The target was a bacterial type II toxin-antitoxin system toxin of the RelE/ParE family.

Target sequence: MIGANKLPSGKSPIEDFLDSLSSKEAQKLTWVLSLIEEMETVSTKFYKQLSNCDGIIEVRAQIGKNNFRLLGFEDKGTFVVLTNGFKKKNQKVPKSEINLAQQRKTEYLSRGENHE

Starting nanobody (VHH) binder, numbered sequentially along the chain: EVQLVESGGGVVQPGGSLRLSCAASGFPFSKLDMYWYRQAAGIERELIASITNNGDYLYVDSVKGRFTISRDNSENTMYLQMNSLRAEDTGLYYCAKLNPKLVLTGGGLRLSDKVWGQGTLVTVSS

Predicted structure:
């Protein structure tokens, strides 16, 4: 199951990011997300855990020349929480985006998400 | 008004072939991604293949090399060519589309519910 983090302010950074994209771009990302949600094993073409980034995962999509990334983390094994998205301009994921994802993960988990 | 109608199912022996069709109406088929699912008795529906409006595609490992997904936008129809069928391919086969809008739930993004056809039964038995 995939969810988008909602900040304490009530804003959803992933929703805002998807709304900023063209129709075709948003559709491609949604297609990739649906594949990740439906498949037990997902190709690294679409989904990858980033090494040494405190459990940050990366959703990967490309349309035309543009590379898109959604960062997030796995919560309770089967739930993926997405924290931020961006258009990748270089071959490496920017450290600022990784740091933002880690910060949002920590804040999300500090809420004591009570699933009981 | 949205309708998805699967056809082409039947009884076939192991190693045989079937071609499934999904006739779509009531929405702009050529602009949407489409999905094939199957459901064996006592098991939840599983994704087996998907095709985008651009013709990009994906197969799960269990059908890769045996099944071919395709679409004909001029006929509003998606197809699944199933070759080298095995007993474990037996089940109801459904076509589906996503709702085009994303839905947020409780501090998280959830994908919209899918719209399903009625299913077509495939039985592979010797």
């Amino acid at each position: 199951m995939i969810g988008a983090n909602k900040l304490p302010s009530g804003k959803s950074p992933i929703e805002d990011f998807l709304d900023s994209l063209s129709s075709k771009e948003a559709q491609k990302l949604t297609w990739v997300l649906s594949l990740i949600e439906e498949m037990e094993t997902v190709s690294t073409k679409f989904y990858k855990q980033l090494s040494n980034c405190d459990g940050i995962i990366e959703v990967r999509a490309q349309i035309g020349k543009n590379n898109f990334r959604l960062l997030g983390f796995e919560d309770k094994g089967t739930f993926v929480v997405l924290t931020n998205g961006f258009k990748k301009k270089n071959q490496k994921v920017p450290k600022s985006e990784i740091n933002l994802a880690q910060q949002r993960k920590t804040e999300y988990l500090s809420r004591g998400e009570n699933h009981e | 008004e949205v309708q998805l109608v699967e056809s082409g199912g039947g009884v076939v022996q192991p190693g045989g072939s079937l071609r499934l069709s999904c006739a779509a109406s009531g929405f702009p088929f050529s602009k949407l991604d489409m999905y094939w699912y199957r459901q064996a008795a006592g098991i939840e529906r599983e994704l087996i293949a998907s095709i985008t409006n651009n013709g990009d595609y994906l197969y799960v490992d269990s059908v890769k090399g045996r099944f071919t997904i395709s679409r004909d936008n001029s006929e509003n129809t998606m197809y699944l060519q199933m070759n080298s069928l095995r007993a474990e391919d037996t089940g109801l086969y459904y076509c589906a589309k996503l709702n085009p809008k994303l839905v947020l739930t409780g501090g998280g993004l959830r994908l919209s519910d899918k719209v399903w056809g009625q299913g077509t039964l495939v039985t592979v038995s010797s």

All structures and binding outcomes were predicted by computation, not measured.

## Trial 1: position 58

The edit changed binder leucine 58 to isoleucine in CDR2. The leucine lay against a hydrophobic patch of target Trp31, Leu35, Met39 and Phe46. The variant's predicted engagement with the target intensified greatly, and it became the incumbent.

Ile58 met the same patch, while binder Leu109 left target Ala4 for Ile2, forming a backbone hydrogen bond there. A small shift in seating may have helped, but the local contacts did not explain so large a gain.

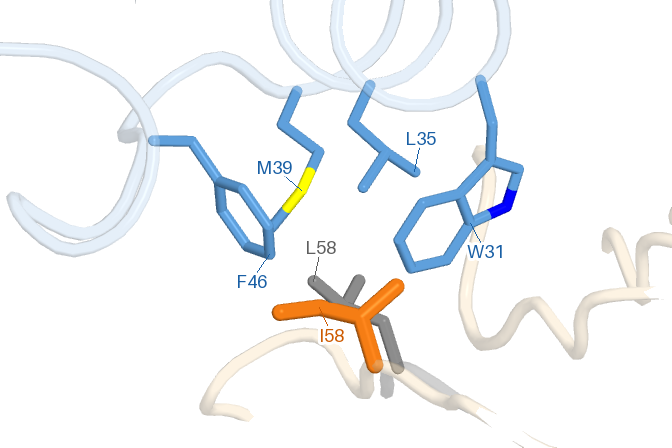
Leucine 58 to isoleucine, with the old side chain gray, the new one orange, and target Trp31, Leu35, Met39 and Phe46 blue. In every panel, a dashed line is a polar contact in that particular model; the text counts only contacts that most of the models share.

## Trial 2: positions 33, 102 and 109

The binder edits were aspartate 33 to threonine in CDR1, with leucine 102 to tryptophan and leucine 109 to alanine in CDR3. Asp33 hydrogen-bonded to target Gln27 and rested against Trp31, Leu102 met target Leu18, and Leu109 met target Ile2 and Gly3. Relative to the incumbent, the edits made the modelled interaction weaker and were dropped.

Trp102 added contact with target Leu33, but Thr33 and Ala109 lacked their predecessors' hydrogen bonds. Those losses may have outweighed the addition.

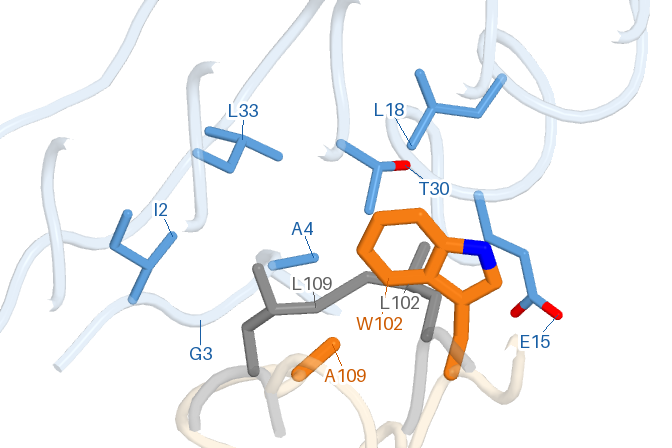
Leucine 109 to alanine and leucine 102 to tryptophan, near target Ile2, Gly3, Leu18 and Leu33.

## Trial 3: position 53

This trial changed binder asparagine 53 to proline, at a CDR2 site that grazed target Gln27. Predicted affinity went down, and the incumbent stood.

Pro53 pressed against Gln27, but binder Asp33 lost its hydrogen bond to that residue, as did binder Leu109 to target Ile2. The rigid proline possibly disturbed the surrounding fit.

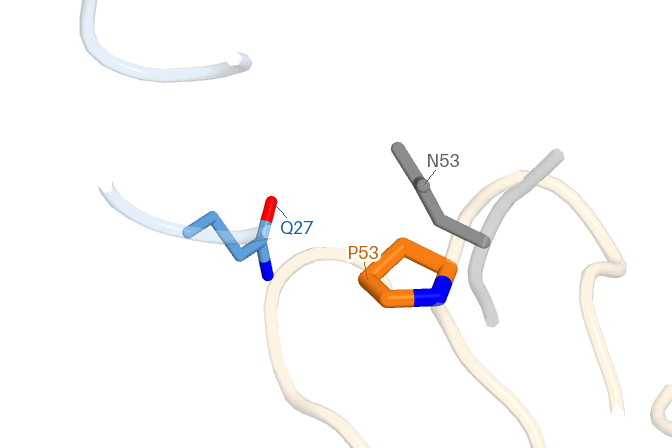
Asparagine 53 to proline, beside target Gln27.

## Trial 4: positions 33, 57 and 104

The binder edits were aspartate 33 to threonine, tyrosine 57 to asparagine in CDR2, and leucine 104 to glycine in CDR3. Asp33 bonded to target Gln27, Tyr57 brushed target Trp31, and Leu104 lay against target Ala4, Ser12 and Glu15. In the predictions, the combination appeared to compromise binding severely and was discarded.

The variant could not be placed reliably on the target. Trimming side chains in all three loops may have removed too much support.

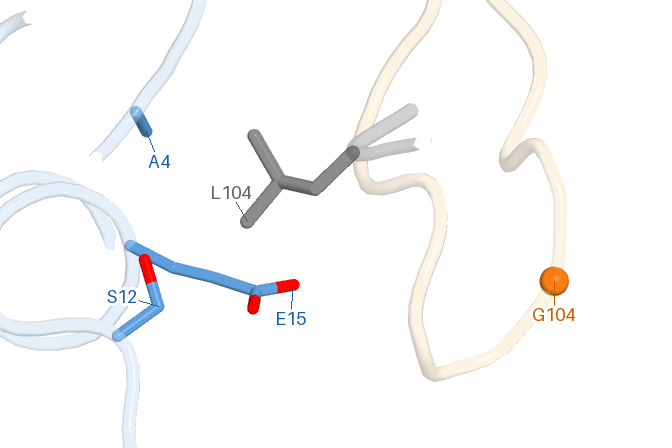
Leucine 104 to glycine, overlaid on the earlier design's pose, with target Ala4, Ser12 and Glu15.

## Trial 5: positions 50, 53 and 111

In the binder, serine 50 to leucine and asparagine 53 to phenylalanine in CDR2 accompanied leucine 111 to serine in CDR3. Ser50 hydrogen-bonded to target Trp31, Asn53 skimmed target Gln27, and Leu111 met target Ser34. With these edits applied, expected binding was greatly reduced, so none was kept.

No dependable bound arrangement emerged. Leucine could not supply the side-chain hydrogen bond of Ser50, a plausible but untested cause.

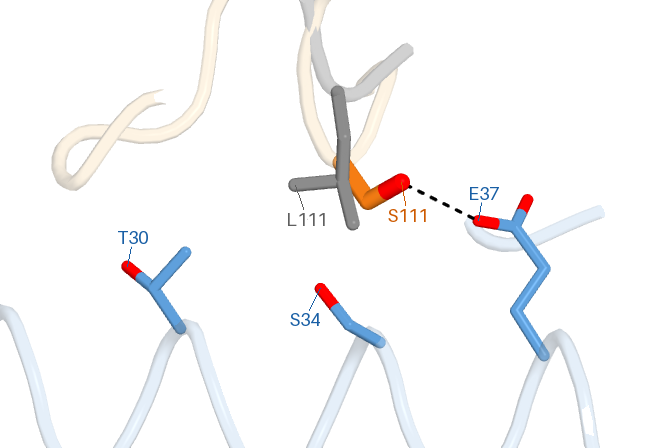
Leucine 111 to serine, with target Thr30, Ser34 and Glu37.

## Trial 6: positions 33, 106 and 114

The binder edits were aspartate 33 to glycine and, in CDR3, glycine 106 to aspartate and lysine 114 to threonine. Asp33 engaged target Gln27 and Trp31, Gly106 grazed target Asn114, and binder Lys114 formed a salt bridge with target Glu38. The variant's modelled engagement faded sharply, leaving the incumbent in place.

Asp106 formed a salt bridge with target Lys6, but Gly33 and Thr114 made no lasting contact. The new charge pair apparently could not compensate.

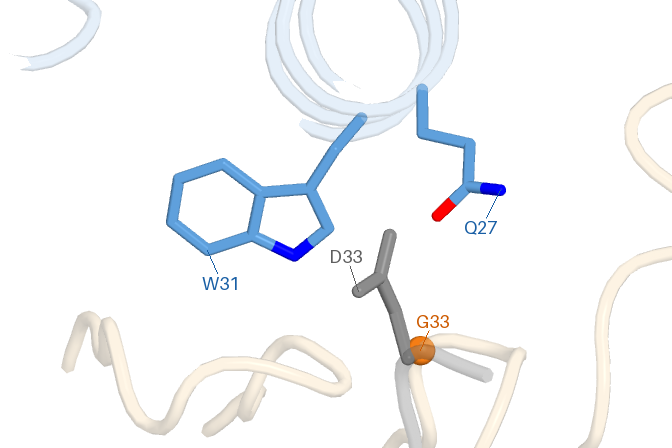
Aspartate 33 to glycine, with target Gln27 and Trp31.

## Trial 7: position 57

The edit changed binder tyrosine 57 to glutamate, replacing a residue in only marginal contact with target Trp31. It made the predicted interaction much weaker than the incumbent's and was rejected.

Glu57 held no stable contact, and binder Leu109 lost its hold on target Ile2. The aromatic ring may have supported the shape of CDR2, since its direct contact seemed too slight to explain the loss.

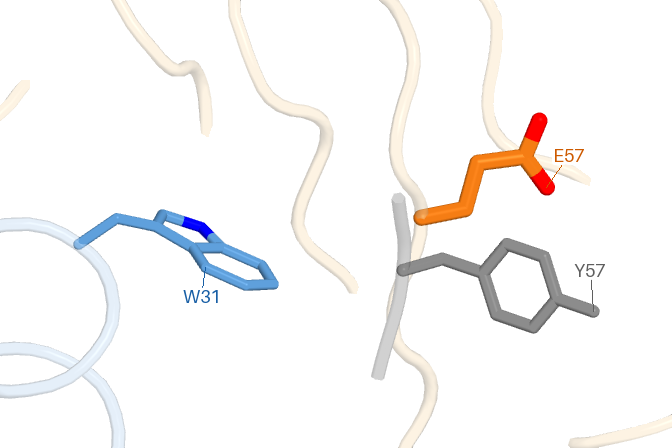
Tyrosine 57 to glutamate, near target Trp31.

## Trial 8: position 98

This trial changed binder leucine 98 to asparagine, at the base of CDR3, where the leucine brushed target Ser34. Predicted affinity fell steeply, and the leucine was retained.

Asn98 lightly touched target Thr30 and Ser34, and binder Arg110 reached target Met1. These contacts did not explain the decline; the loop perhaps needed hydrophobic support at its base.

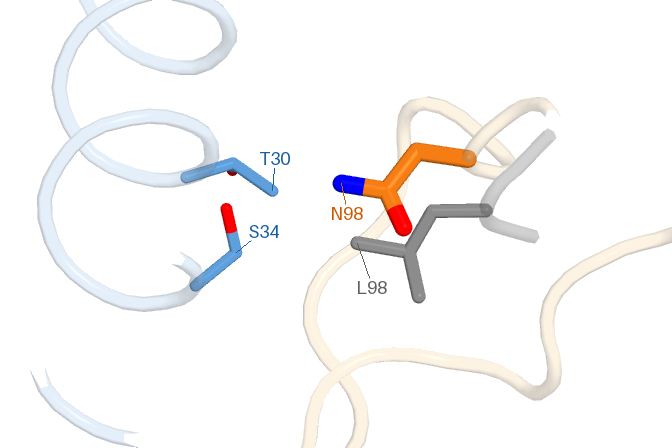
Leucine 98 to asparagine, with target Thr30 and Ser34.

## Trial 9: positions 58, 98 and 109

The binder edits were isoleucine 58 to leucine, leucine 98 to glycine and leucine 109 to proline. Ile58 occupied the target's hydrophobic patch, Leu98 grazed target Ser34, and Leu109 paired its backbone with target Ile2. By computation, the set appeared to impair binding heavily and was dropped.

The bound geometry was too uncertain to assign contacts. Each edit was suspect: one reversed an earlier gain, another removed Leu98 again, and proline eliminated a backbone hydrogen-bond donor.

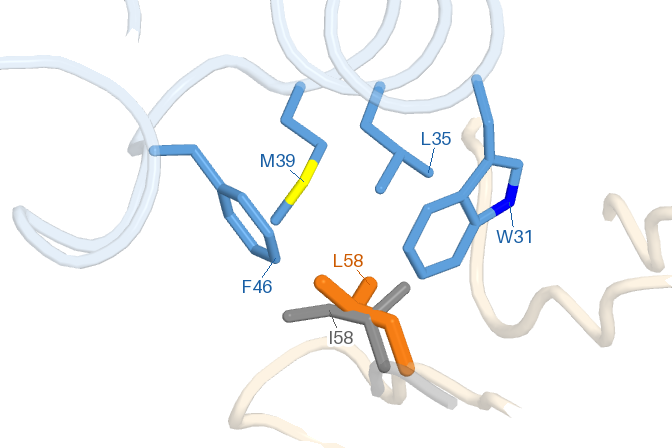
Isoleucine 58 to leucine, with target Trp31, Leu35, Met39 and Phe46.

## Trial 10: positions 52, 58 and 107

In the binder, threonine 52 to asparagine and isoleucine 58 to alanine in CDR2 accompanied glycine 107 to serine in CDR3. Thr52 rested against target Trp31, Ile58 covered the hydrophobic patch, and Gly107 skimmed target Gly3 and Ala4. With these edits applied, predicted binding was enhanced, and all three passed into the new incumbent.

Asn52 and Ala58 kept the same partners, while Ser107 lightly touched target Phe79 and His115. Binder Asn53 gained a hydrogen bond to target Gln27, and binder Asp56 and Val60 reached target Trp31 and Met39, respectively. CDR2 may have settled closer, although no single edit could be credited.

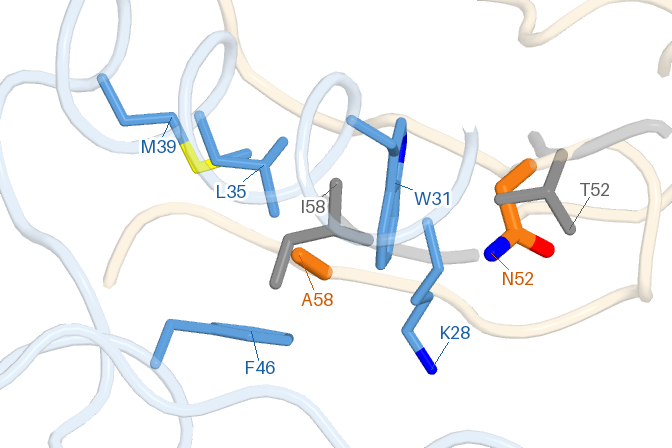
Isoleucine 58 to alanine and threonine 52 to asparagine, with target Lys28, Trp31, Leu35, Met39 and Phe46.

## Trial 11: positions 31, 102 and 111

The binder edits were lysine 31 to aspartate in CDR1, leucine 102 to proline and leucine 111 to serine. Lys31 made a backbone hydrogen bond to target Gln27, and the leucines met target Leu18 and Ser34, respectively. Predicted engagement remained roughly steady, and the incumbent was kept.

Asp31 preserved the backbone bond, Pro102 met target Thr30, and Ser111 disengaged. A new backbone bond between binder Thr105 and target Ala4 may have offset the lost packing.

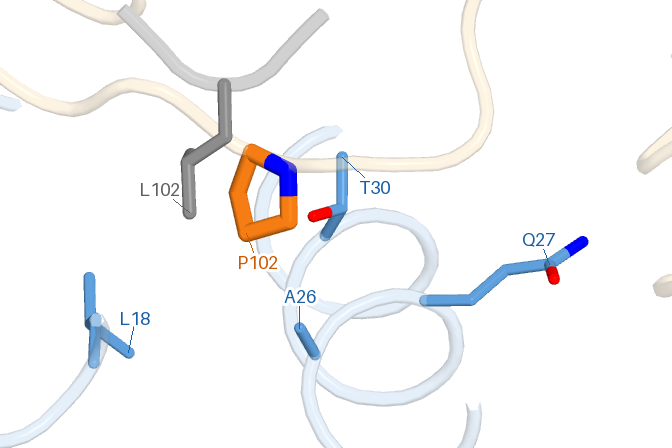
Leucine 102 to proline, with target Leu18, Ala26, Gln27 and Thr30.

## Trial 12: position 108

The edit changed binder glycine 108 to arginine, at a CDR3 site just touching target Ile2 and Gly3. It made the computed interaction neither clearly stronger nor weaker than the incumbent's and was not adopted.

Arg108 lay against target Met1, and binder Gly106 and Ser107 gained backbone hydrogen bonds to target Lys6 and Ala4, respectively. The cost of ordering a flexible loop possibly cancelled these additions.

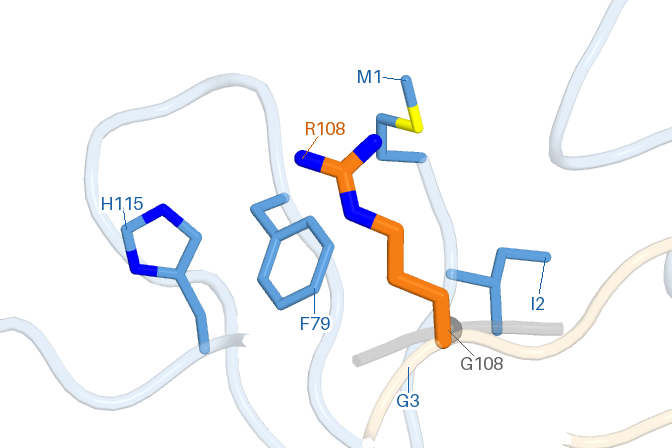
Glycine 108 to arginine, near target Met1, Ile2 and Gly3.

## Trial 13: position 33

This trial changed binder aspartate 33 to leucine, replacing a residue that hydrogen-bonded to target Gln27 and leaned on Trp31. Predicted affinity went down, so the aspartate stayed.

Leu33 still met Trp31, but Gln27 lost its hydrogen bonds to both this position and binder Lys31. Nonpolar contact apparently could not replace that polar network.

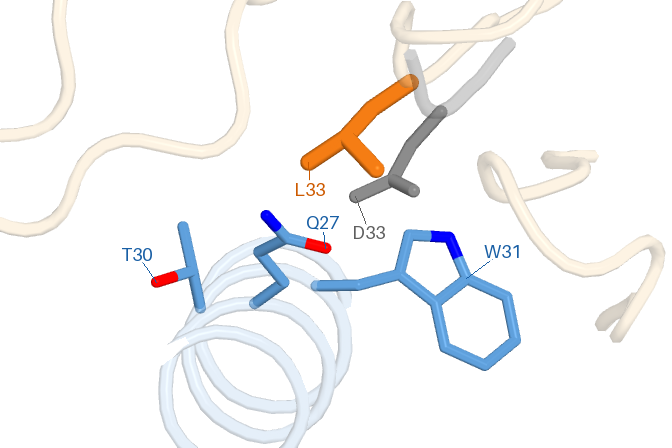
Aspartate 33 to leucine, with target Gln27, Thr30 and Trp31.

## Trial 14: positions 31, 33 and 53

The binder edits were lysine 31 to aspartate, aspartate 33 to leucine and asparagine 53 to proline. Each original residue hydrogen-bonded to target Gln27. In the model, the edits appeared to compromise binding and were set aside.

Asp31 kept the backbone bond, Leu33 nestled against target Gln27, Thr30 and Trp31, and Pro53 also met Gln27. Trading hydrogen bonds for packing probably contributed, as the leucine and proline had each been unfavorable alone.

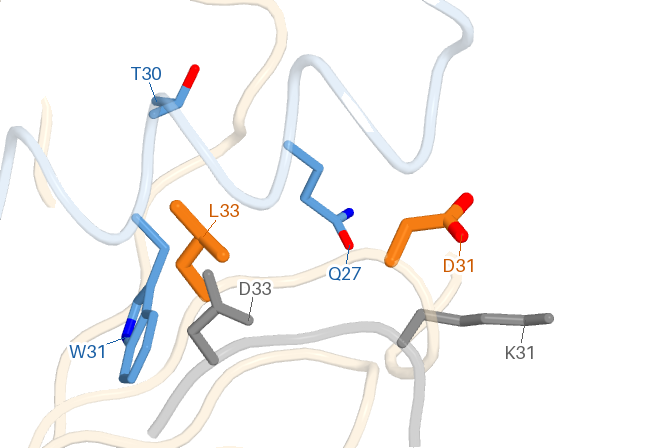
Aspartate 33 to leucine and lysine 31 to aspartate, with target Gln27, Thr30 and Trp31.

## Trial 15: positions 51, 59 and 106

In the binder, isoleucine 51 to methionine and tyrosine 59 to arginine in CDR2 accompanied glycine 106 to glutamine. Ile51 grazed target Trp31, Tyr59 brushed target Met39 and Thr41, and Gly106 skimmed target Ala4, Lys6 and Glu15. With these edits applied, expected binding was about maintained, and the incumbent remained.

Met51 and Arg59 stayed peripheral, while Gln106 met target Lys6. Binder Thr105 gained a backbone bond to target Ala4, perhaps balancing the bond lost between binder Asn53 and target Gln27.

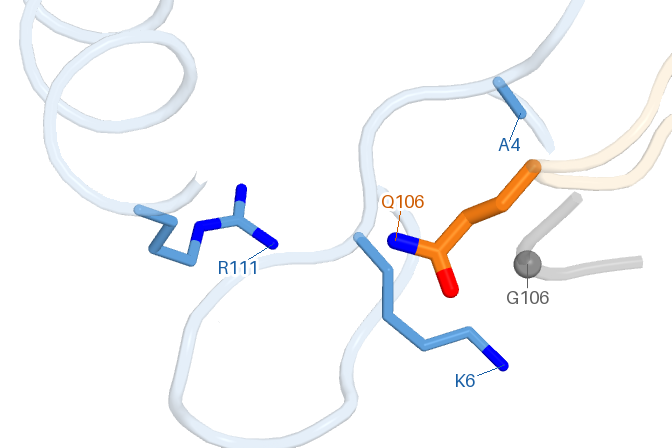
Glycine 106 to glutamine, with target Ala4, Lys6 and Arg111.

## Trial 16: position 109

The edit changed binder leucine 109 to phenylalanine. The leucine lay against target Ile2 and Leu33 and shared a backbone bond with Ile2. Modelled engagement held approximately steady, and the edit was not carried forward.

Phe109 additionally reached target Ala4 and Leu82 but lacked the backbone bond, suggesting an even trade.

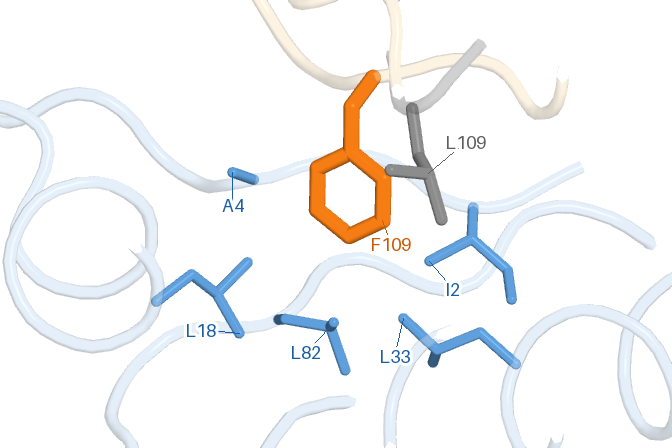
Leucine 109 to phenylalanine, with target Ile2, Ala4, Leu18, Leu33 and Leu82.

## Trial 17: positions 33, 50 and 57

The binder edits were aspartate 33 to glutamate, serine 50 to threonine and tyrosine 57 to alanine. Asp33 and Ser50 hydrogen-bonded to target Gln27 and Trp31, respectively, and Tyr57 brushed target Trp31 and Phe46. Relative to the incumbent, the edits made the predicted interaction far weaker and were discarded.

Glu33 and Thr50 preserved those bonds, but Ala57 disengaged, binder Ala58 lost target Phe46, and binder Asp61 lost target Thr41. Removing the tyrosine may again have unsettled CDR2, though the other edits could have contributed.

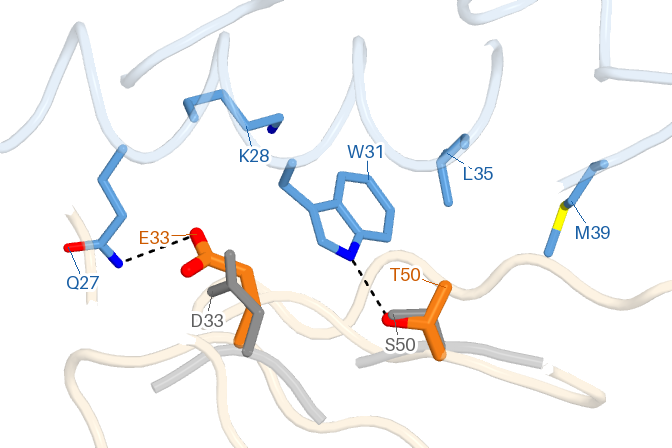
Serine 50 to threonine and aspartate 33 to glutamate, near target Gln27, Lys28 and Trp31.

## Overall design and target preferences

The best design came from trial 10 and was predicted to bind far more strongly than the start, with a confidently modelled interface. Its net edits were threonine 52 to asparagine, leucine 58 to alanine and glycine 107 to serine.

Final sequence: EVQLVESGGGVVQPGGSLRLSCAASGFPFSKLDMYWYRQAAGIERELIASINNNGDYAYVDSVKGRFTISRDNSENTMYLQMNSLRAEDTGLYYCAKLNPKLVLTGSGLRLSDKVWGQGTLVTVSS

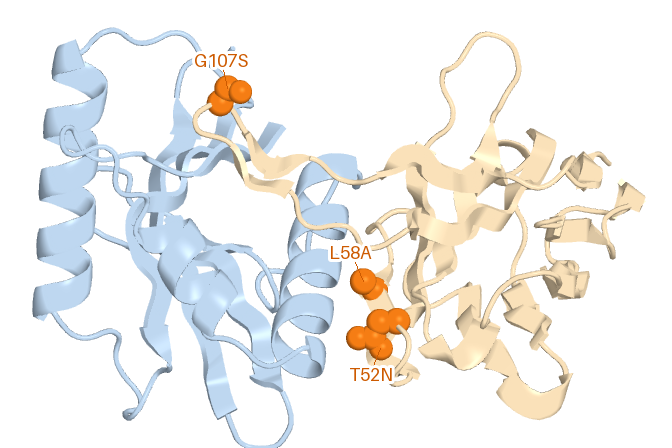
The final complex, with the target pale blue, the binder pale orange and side chains differing from the start as orange spheres.

The predictions favored a binder that surrounded target Trp31 and offered hydrogen bonds to target Gln27. Short polar side chains at binder positions 33, 50, 52 and 53 served these roles, aided by the backbone at 31. On the adjoining hydrophobic patch, position 58 fared better with isoleucine than leucine, and with alanine in combination with other edits.

Around this center, binder Asp56 paired with target Lys28, binder Lys114 and Tyr37 engaged target Glu38, and binder Tyr35 bonded to target Ser34, though none was tested alone. CDR3 leucines 102, 104, 109 and 111 supplied nonpolar contact, but parts of that loop tolerated change, and extra contacts there alone brought no clear gain.

The predictions argued against proline at binder position 53 and against replacing binder Asp33, Tyr57 or Leu98. The last two hardly touched the target, yet every variant lacking either fared far worse, favoring an aromatic side chain at 57 and a hydrophobic one at 98.